The target, a putative nickel-responsive regulator from the TACK group or one domain of it: MTVISVSVPETLLERVENSIREQGFANRSEIIRQALRAFVMESRNLRELEGEIAASITIIYERGAKNEQISEIQHSFGDIISTYLHAHIEEDYCLEVIVVRGEADNLRKLVEAFRTNEHINQIKVSILKTPKKTDAIKRL

The starting binder, a 74-residue miniprotein: SREAEIQRNLAIIRSKQVDAGLDPEFVQDVIDALEAMGDLGVIRRARQLAEQGKAQEALDYAVTAILERILKNQ

This is the structural model for those sequences.
Amino acid sequence: MTVISVSVPETLLERVENSIREQGFANRSEIIRQALRAFVMESRNLRELEGEIAASITIIYERGAKNEQISEIQHSFGDIISTYLHAHIEEDYCLEVIVVRGEADNLRKLVEAFRTNEHINQIKVSILKTPKKTDAIKRL
Amino acid sequence: SREAEIQRNLAIIRSKQVDAGLDPEFVQDVIDALEAMGDLGVIRRARQLAEQGKAQEALDYAVTAILERILKNQ
């Protein structure tokens, strides 16, 4: 039996546990390993996209003078942005849902620009398939 | 190139951590996640710690950084 020893902040680990909601009784080492492997898988899926894709990108960022940087990213990728919704959540945060359609390379560049922006607190990317959509609701 | 630097740094981190007796399978999981994250600043700092003989601290730092990225991506 291999014992994995790693020390991370307790509150960070709790947030990861709540986020992934894996099986009860998994020890903390296994929760971390599962999170790392899922992250790698998701990154590989994005990397392997080809052709025309549709996606939604949801970002949450703090209100402030740095909103110009986020707007500049969106302007730079205007050719693939179909529309977006901007909302205020709480007093201090903006939420935007950005609908994109374009070549996979351009989506990856847009996602990377958001992911590396220090003012974005959260980003979620949902890749949509063409009209042969997966019938995920019919799962099970 | 940027990719070549990333791969060189990851190889050094992996080598230092395995040589220090850390579990090779878990080390590889962390290396794969560092590569997927692609943050050269994080990778350079993890290498710096590993080269100072702080293999466990390098592991702890890398995992913490990856988990923070995972939560941001939620």

The site combines hydrophobic target residues, including V6, V8, L12, V16, L36 and F39, with arginines such as R33 and R37 and exposed backbone from R115 to I123. The binder meets it mainly with helices 2 and 4. All structures and binding effects here are computed, with no experiment behind them. Each step alters the template, the best binder so far, and is compared with it.

What happens with R14Q, Q17L and D19N, at three helix 1 positions that have no steady contact with the target? Predicted affinity is about the same. The new side chains make no lasting contact either, and the template stays.

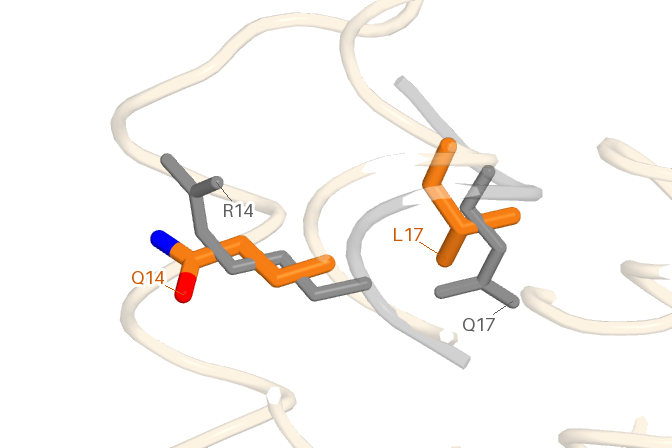
R14Q and Q17L, with old side chains gray and new ones orange; target residues, blue in close-ups, are too distant to appear. Dashes in these pictures mark polar contacts in a single prediction; some don't hold up in repeat predictions, and the text doesn't count them.

What about D29E, lengthening a helix 2 acid that pairs with the target's R33 and R37? Computed binding holds level, so the change is not kept. Glutamate makes both salt bridges, suggesting that either acid serves, although the binder's E25 loses its bridge to R37.

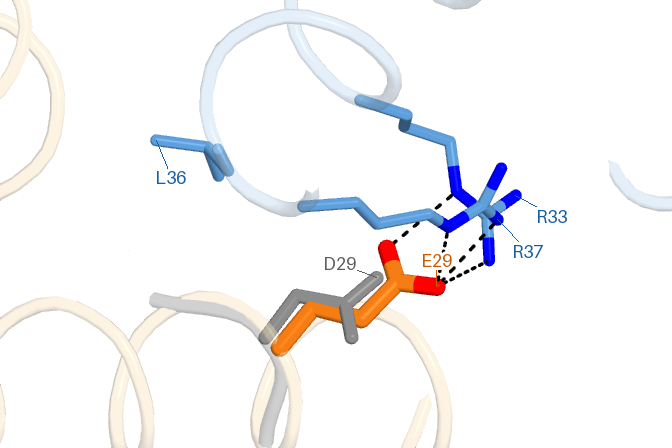
D29E with target R33, L36 and R37.

Does A11S matter, at a helix 1 alanine clear of the target? Predicted affinity hardly moves. Serine is equally uninvolved, and the template keeps alanine.

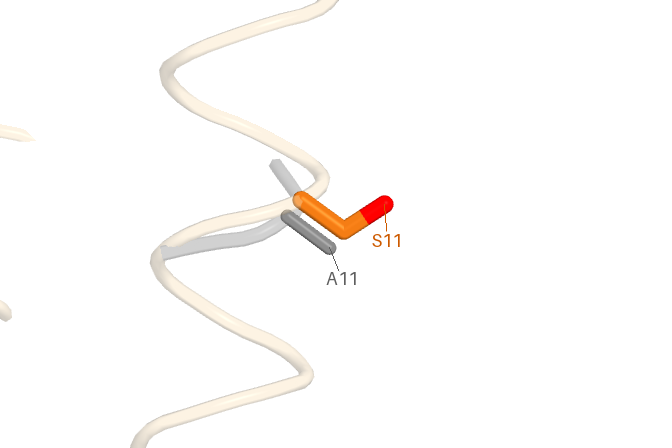
A11S, with no target residue near enough to draw.

How do L67K, L71F and K72E fare on helix 4? The leucines cover target L12 and V16, while K72 hydrogen-bonds to the backbone of target R115, N117 and I120. Computed binding goes down sharply, and no reliable pose emerges. Burying a charge at 67 or reversing one at 72 could be responsible, but this discarded trio cannot separate them.

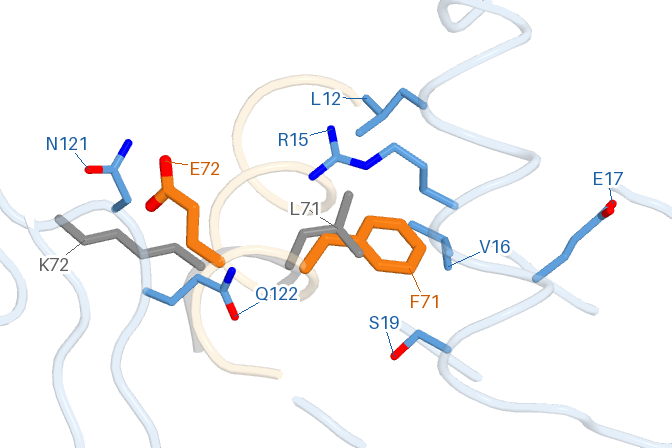
K72E and L71F, overlaid on the template's pose, near target L12, R15, V16 and Q122.

Where do A36Q, D60E and I70E lead? The binder's A36 touches target F39 and V40, D60 bonds to the backbone of target S7, and I70 rests on target A35 and F39. Predicted affinity is lower, and the set is dropped. Q36 reaches target S43, R44 and R47, and E60 keeps its bond. E70, however, sits on a hydrophobic patch near the target's E42, so repulsion is a plausible cost.

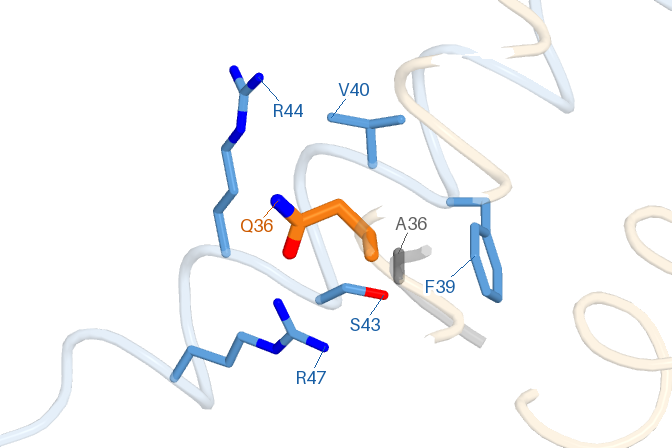
A36Q with target F39, V40, S43, R44 and R47.

Now take E25K, V63L and K72P: what follows from replacing an acid paired with target R33 and R37, a valine on target V6 and V8, and the backbone-binding lysine? Computed binding goes down, leaving the template in place. L63 adds contact with target I32 and L36, but K25 loses the salt bridges and P72 only grazes target R15. Those losses probably outweigh the extra packing.

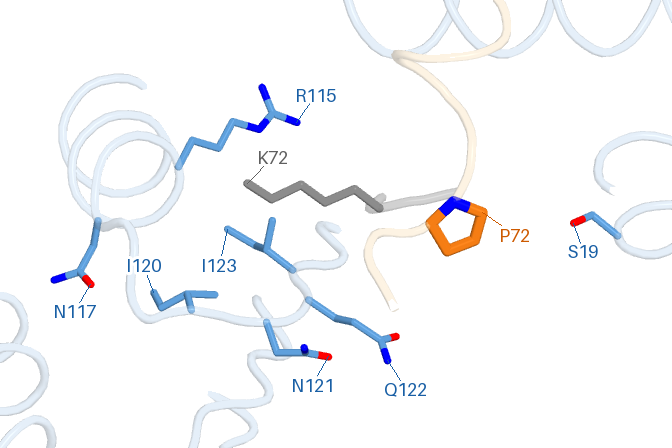
K72P with target R115, N117, I120 and I123.

What does L71K do alone, where leucine lies against target L12, R15 and V16? Predicted affinity is essentially unchanged, and leucine stays. Lysine still touches L12 and R15, probably through its hydrocarbon stem, so this position seems able to accommodate a charge.

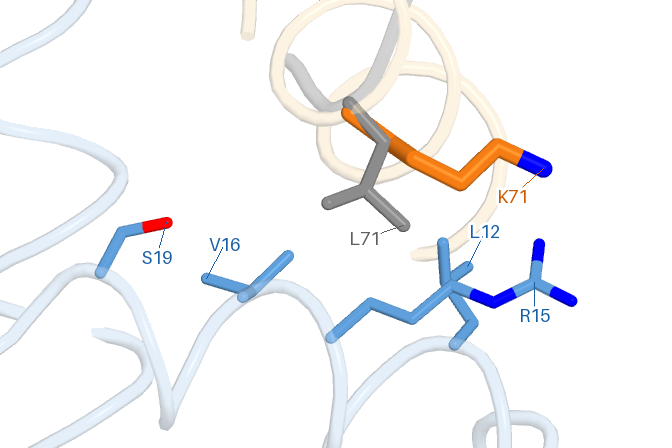
L71K with target L12, R15, V16 and S19.

And D23E, in a binder loop where aspartate pairs with the target's R33? Computed binding is about level, so the template stands. Glutamate trades the salt bridge for contact with target T2, suggesting that this bridge is dispensable.

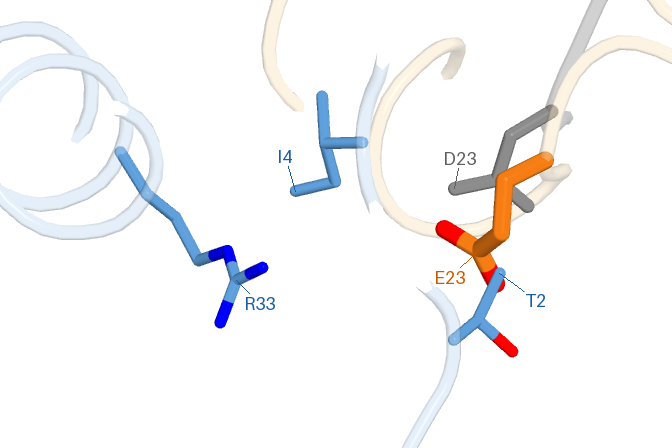
D23E with target T2, I4 and R33.

What comes of I70F, putting a ring where isoleucine meets target A35 and F39? Predicted affinity is higher, and this becomes the template. Phenylalanine keeps both partners and reaches target V16 and I20. It likely fills hydrophobic space that isoleucine leaves open, enough to offset a few contacts lost elsewhere.

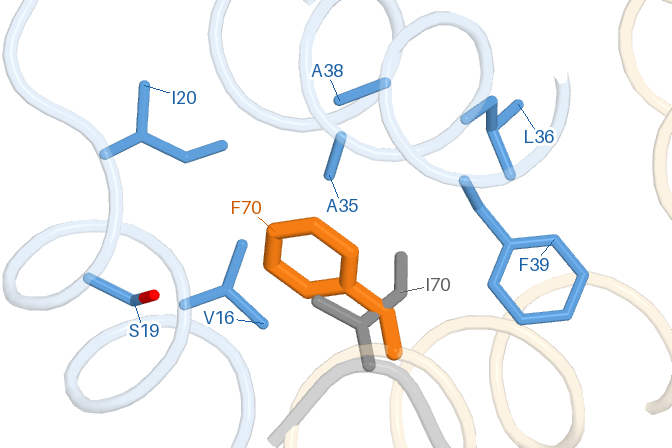
I70F with target V16, I20, A35 and F39.

How does I66W compare, one helical turn away, where isoleucine lies on target L36 and F39? Computed binding goes far down, and the change is rejected. With no dependable pose, the reason is uncertain, but tryptophan may be too bulky for this spot.

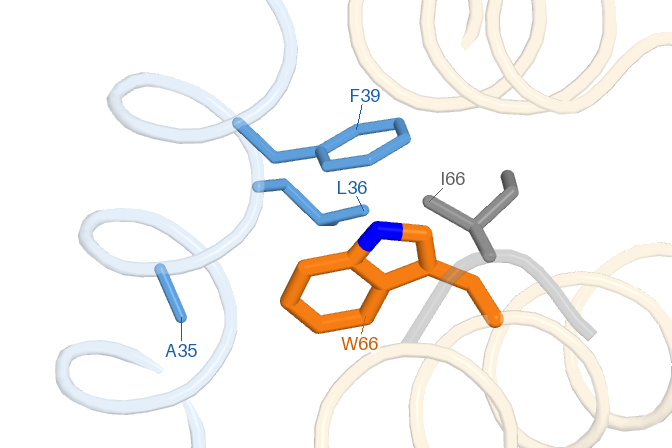
I66W with target A35, L36 and F39.

Consider A36F, Q56N and Q74W: what if we replace the alanine on target F39 and V40, and two glutamines that hydrogen-bond with target S5 and Q122? Predicted affinity is much lower, so none is kept. Both rings find target F39, but N56 loses its contact, and the binder's K72 lets go of target I120 and I123. The rings may shift the binder, though no single change can be blamed.

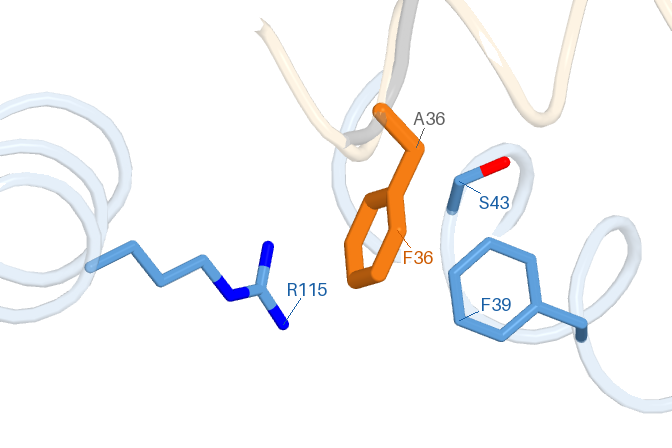
A36F with target F39, S43 and R115, the old binder overlaid on the new pose.

What results from F26L, A36L and L71E? The binder's F26 touches target I4, V6, I32, R33 and L36; its A36 meets F39 and V40; its L71 meets L12, R15 and V16. Computed binding goes up, and all three enter the template. L26 retains only target I4, but the binder's L36 spans target V40, S43, R44 and R47, and E71 forms a salt bridge with R15. The binder's D32 also pairs with target R44. Wider coverage and matched charges may explain the gain, which belongs to the set.

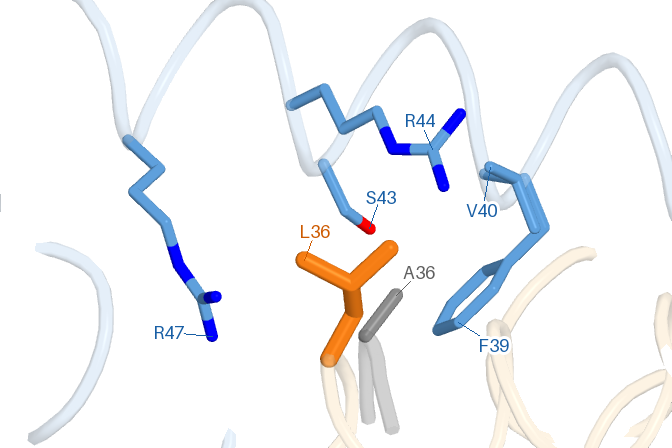
A36L with target F39, V40, S43, R44 and R47.

Suppose L26F, L36A and F70I restore three starting residues: what happens without the leucine on target I4, the leucine along V40 to R47 and the ring beside V16 and I20? Predicted affinity is far lower, and the template is retained. F26 regains contacts, but A36 and I70 cover less, and the bridge to target R44 disappears. E71 remains, so it apparently cannot sustain the gains alone.

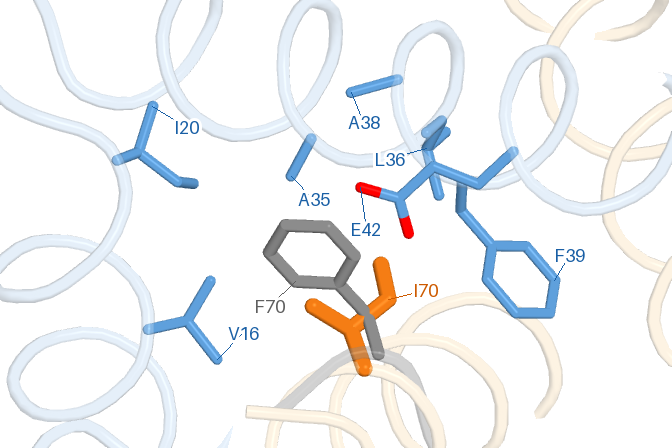
F70I with target V16, I20, A35 and F39.

What does K72E do by itself, at the lysine bonded to the backbone of target R115, N117, I120 and I123? Computed binding goes down, so lysine stays. Glutamate merely brushes target Q122 and I123. Lysine's ammonium group can donate hydrogen bonds to backbone carbonyls, which an acid would likely repel.

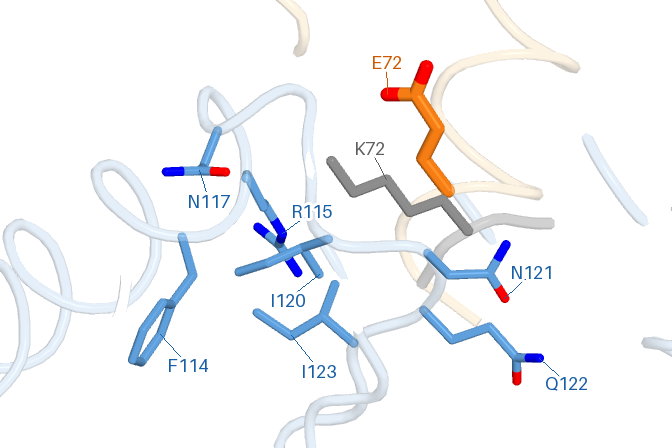
K72E with target R115, N117, I120 and I123.

How about Q74Y, at the terminal glutamine that now touches target S19 and hydrogen-bonds to E42? Predicted affinity is lower, and glutamine is kept. Tyrosine lies against target F39 and E42 and bonds with S43, R115 and K124, while the binder's K72 loses some packing on I123. These contacts do not readily explain the decline.

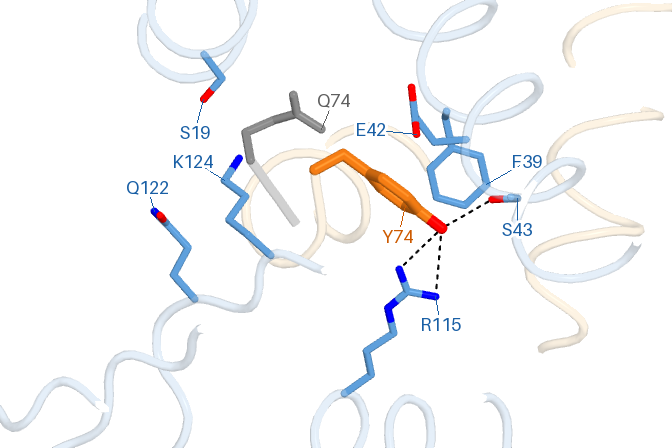
Q74Y with target S19, F39, E42, S43, R115 and K124.

What if D60I, E68V and N73V make three polar positions hydrophobic, where they meet target S7, L12 and R115 respectively? Computed binding goes down steeply, with no trustworthy pose, and the set is discarded. Isoleucine cannot make aspartate's side-chain hydrogen bond, and branched residues like these valines may weaken the helix, but the causes remain entangled.

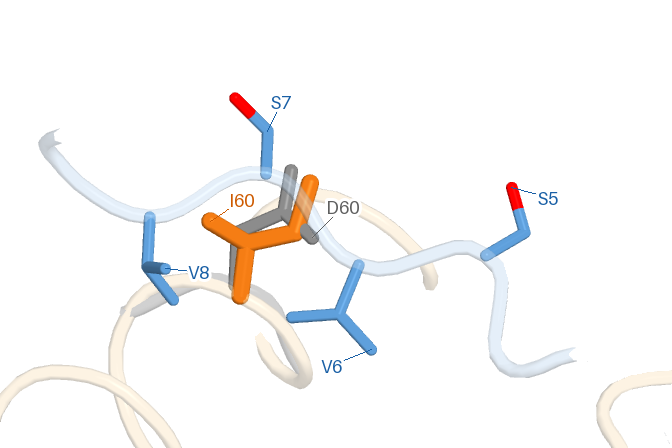
D60I, overlaid on the template's pose, with target S5, V6, S7 and V8.

Where do V63I, F70V and K72Y take us, replacing the valine on target V6 and V8, the ring among V16, I20, A35, A38 and F39, and the backbone-binding lysine? Predicted affinity is much lower, and the template holds. I63 swaps target V8 for I32, V70 keeps only F39, and Y72 has no stable partner. Losing two apparent anchors together probably explains much of the fall.

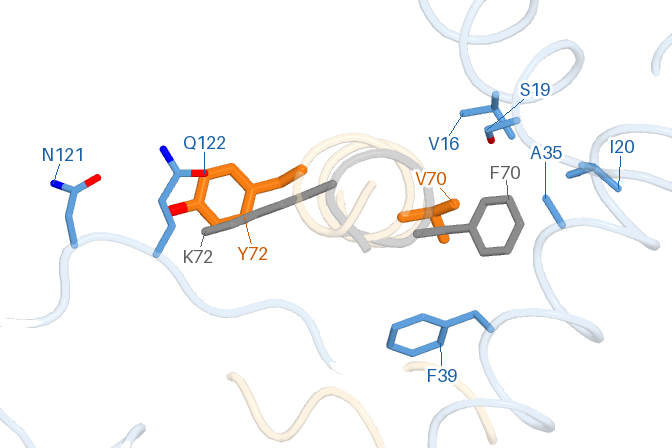
K72Y and F70V with target V16, I20, F39, N121 and Q122.

What about K72V alone, putting a short, neutral side chain in place of the lysine that reaches target R115, N117 and I120? Computed binding goes down, and lysine again stays. Only the backbone-to-backbone bond with target I123 survives. Avoiding a negative charge is apparently insufficient; lysine's reach and donor group seem to matter.

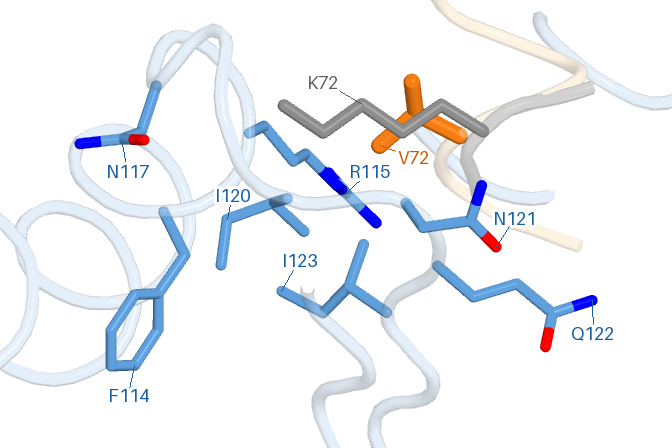
K72V with target R115, N117, I120 and I123.

And what does L67S do, where leucine nestles among target V8, L12 and V16? Predicted affinity is far lower, so leucine remains. No convincing pose is found. As with lysine earlier, a polar replacement probably deprives this hydrophobic patch of its cover.

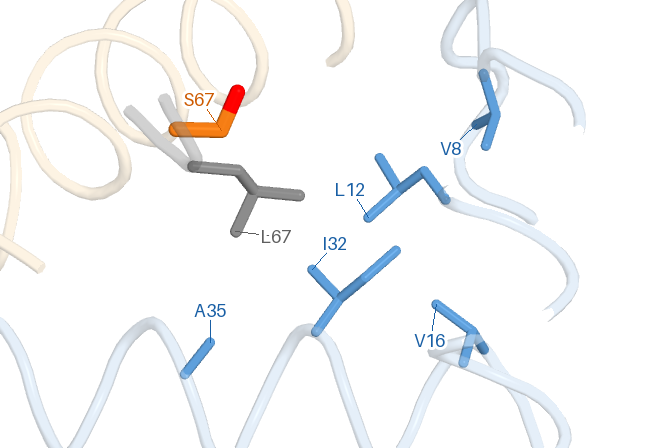
L67S with target V8, L12, V16, I32 and A35.

The best design overall carries F26L, A36L, I70F and L71E, with a confidently modelled interface and much higher predicted affinity than the start: SREAEIQRNLAIIRSKQVDAGLDPELVQDVIDALELMGDLGVIRRARQLAEQGKAQEALDYAVTAILERFEKNQ

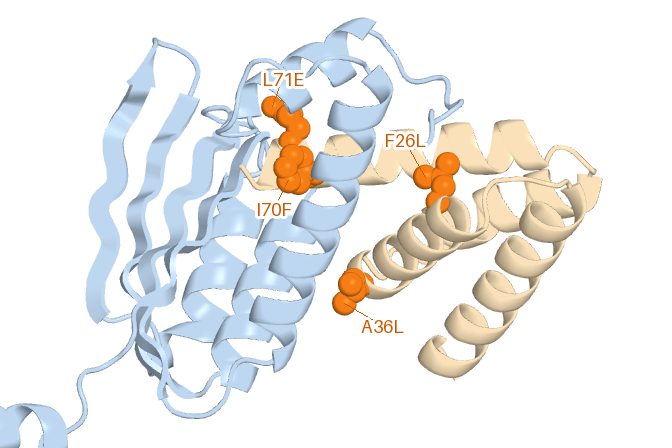
The final complex, target pale blue and binder pale orange, with side chains that differ from the start as orange spheres.

So what does this target want? The predictions favor a hydrophobic face on binder helix 4: leucine at 67 against target V8, L12 and V16, isoleucine at 66 against L36 and F39, and phenylalanine at 70 reaching V16 and I20. They also favor lysine at binder position 72, bonded to the target's exposed backbone. These preferences have support from single changes.

Binder leucines at 26 and 36 and glutamate at 71, facing target R15, are favored as a group. Binder acids at 25, 29 and 32 complement target R37 and R44, and Q56 and D60 bond to the backbone at target S5 and S7, though their individual worth is unsettled. The predictions argue against polar residues at binder position 67, tryptophan at 66, smaller side chains at 70, replacing K72, and tyrosine at 74, even though that ring makes more contacts.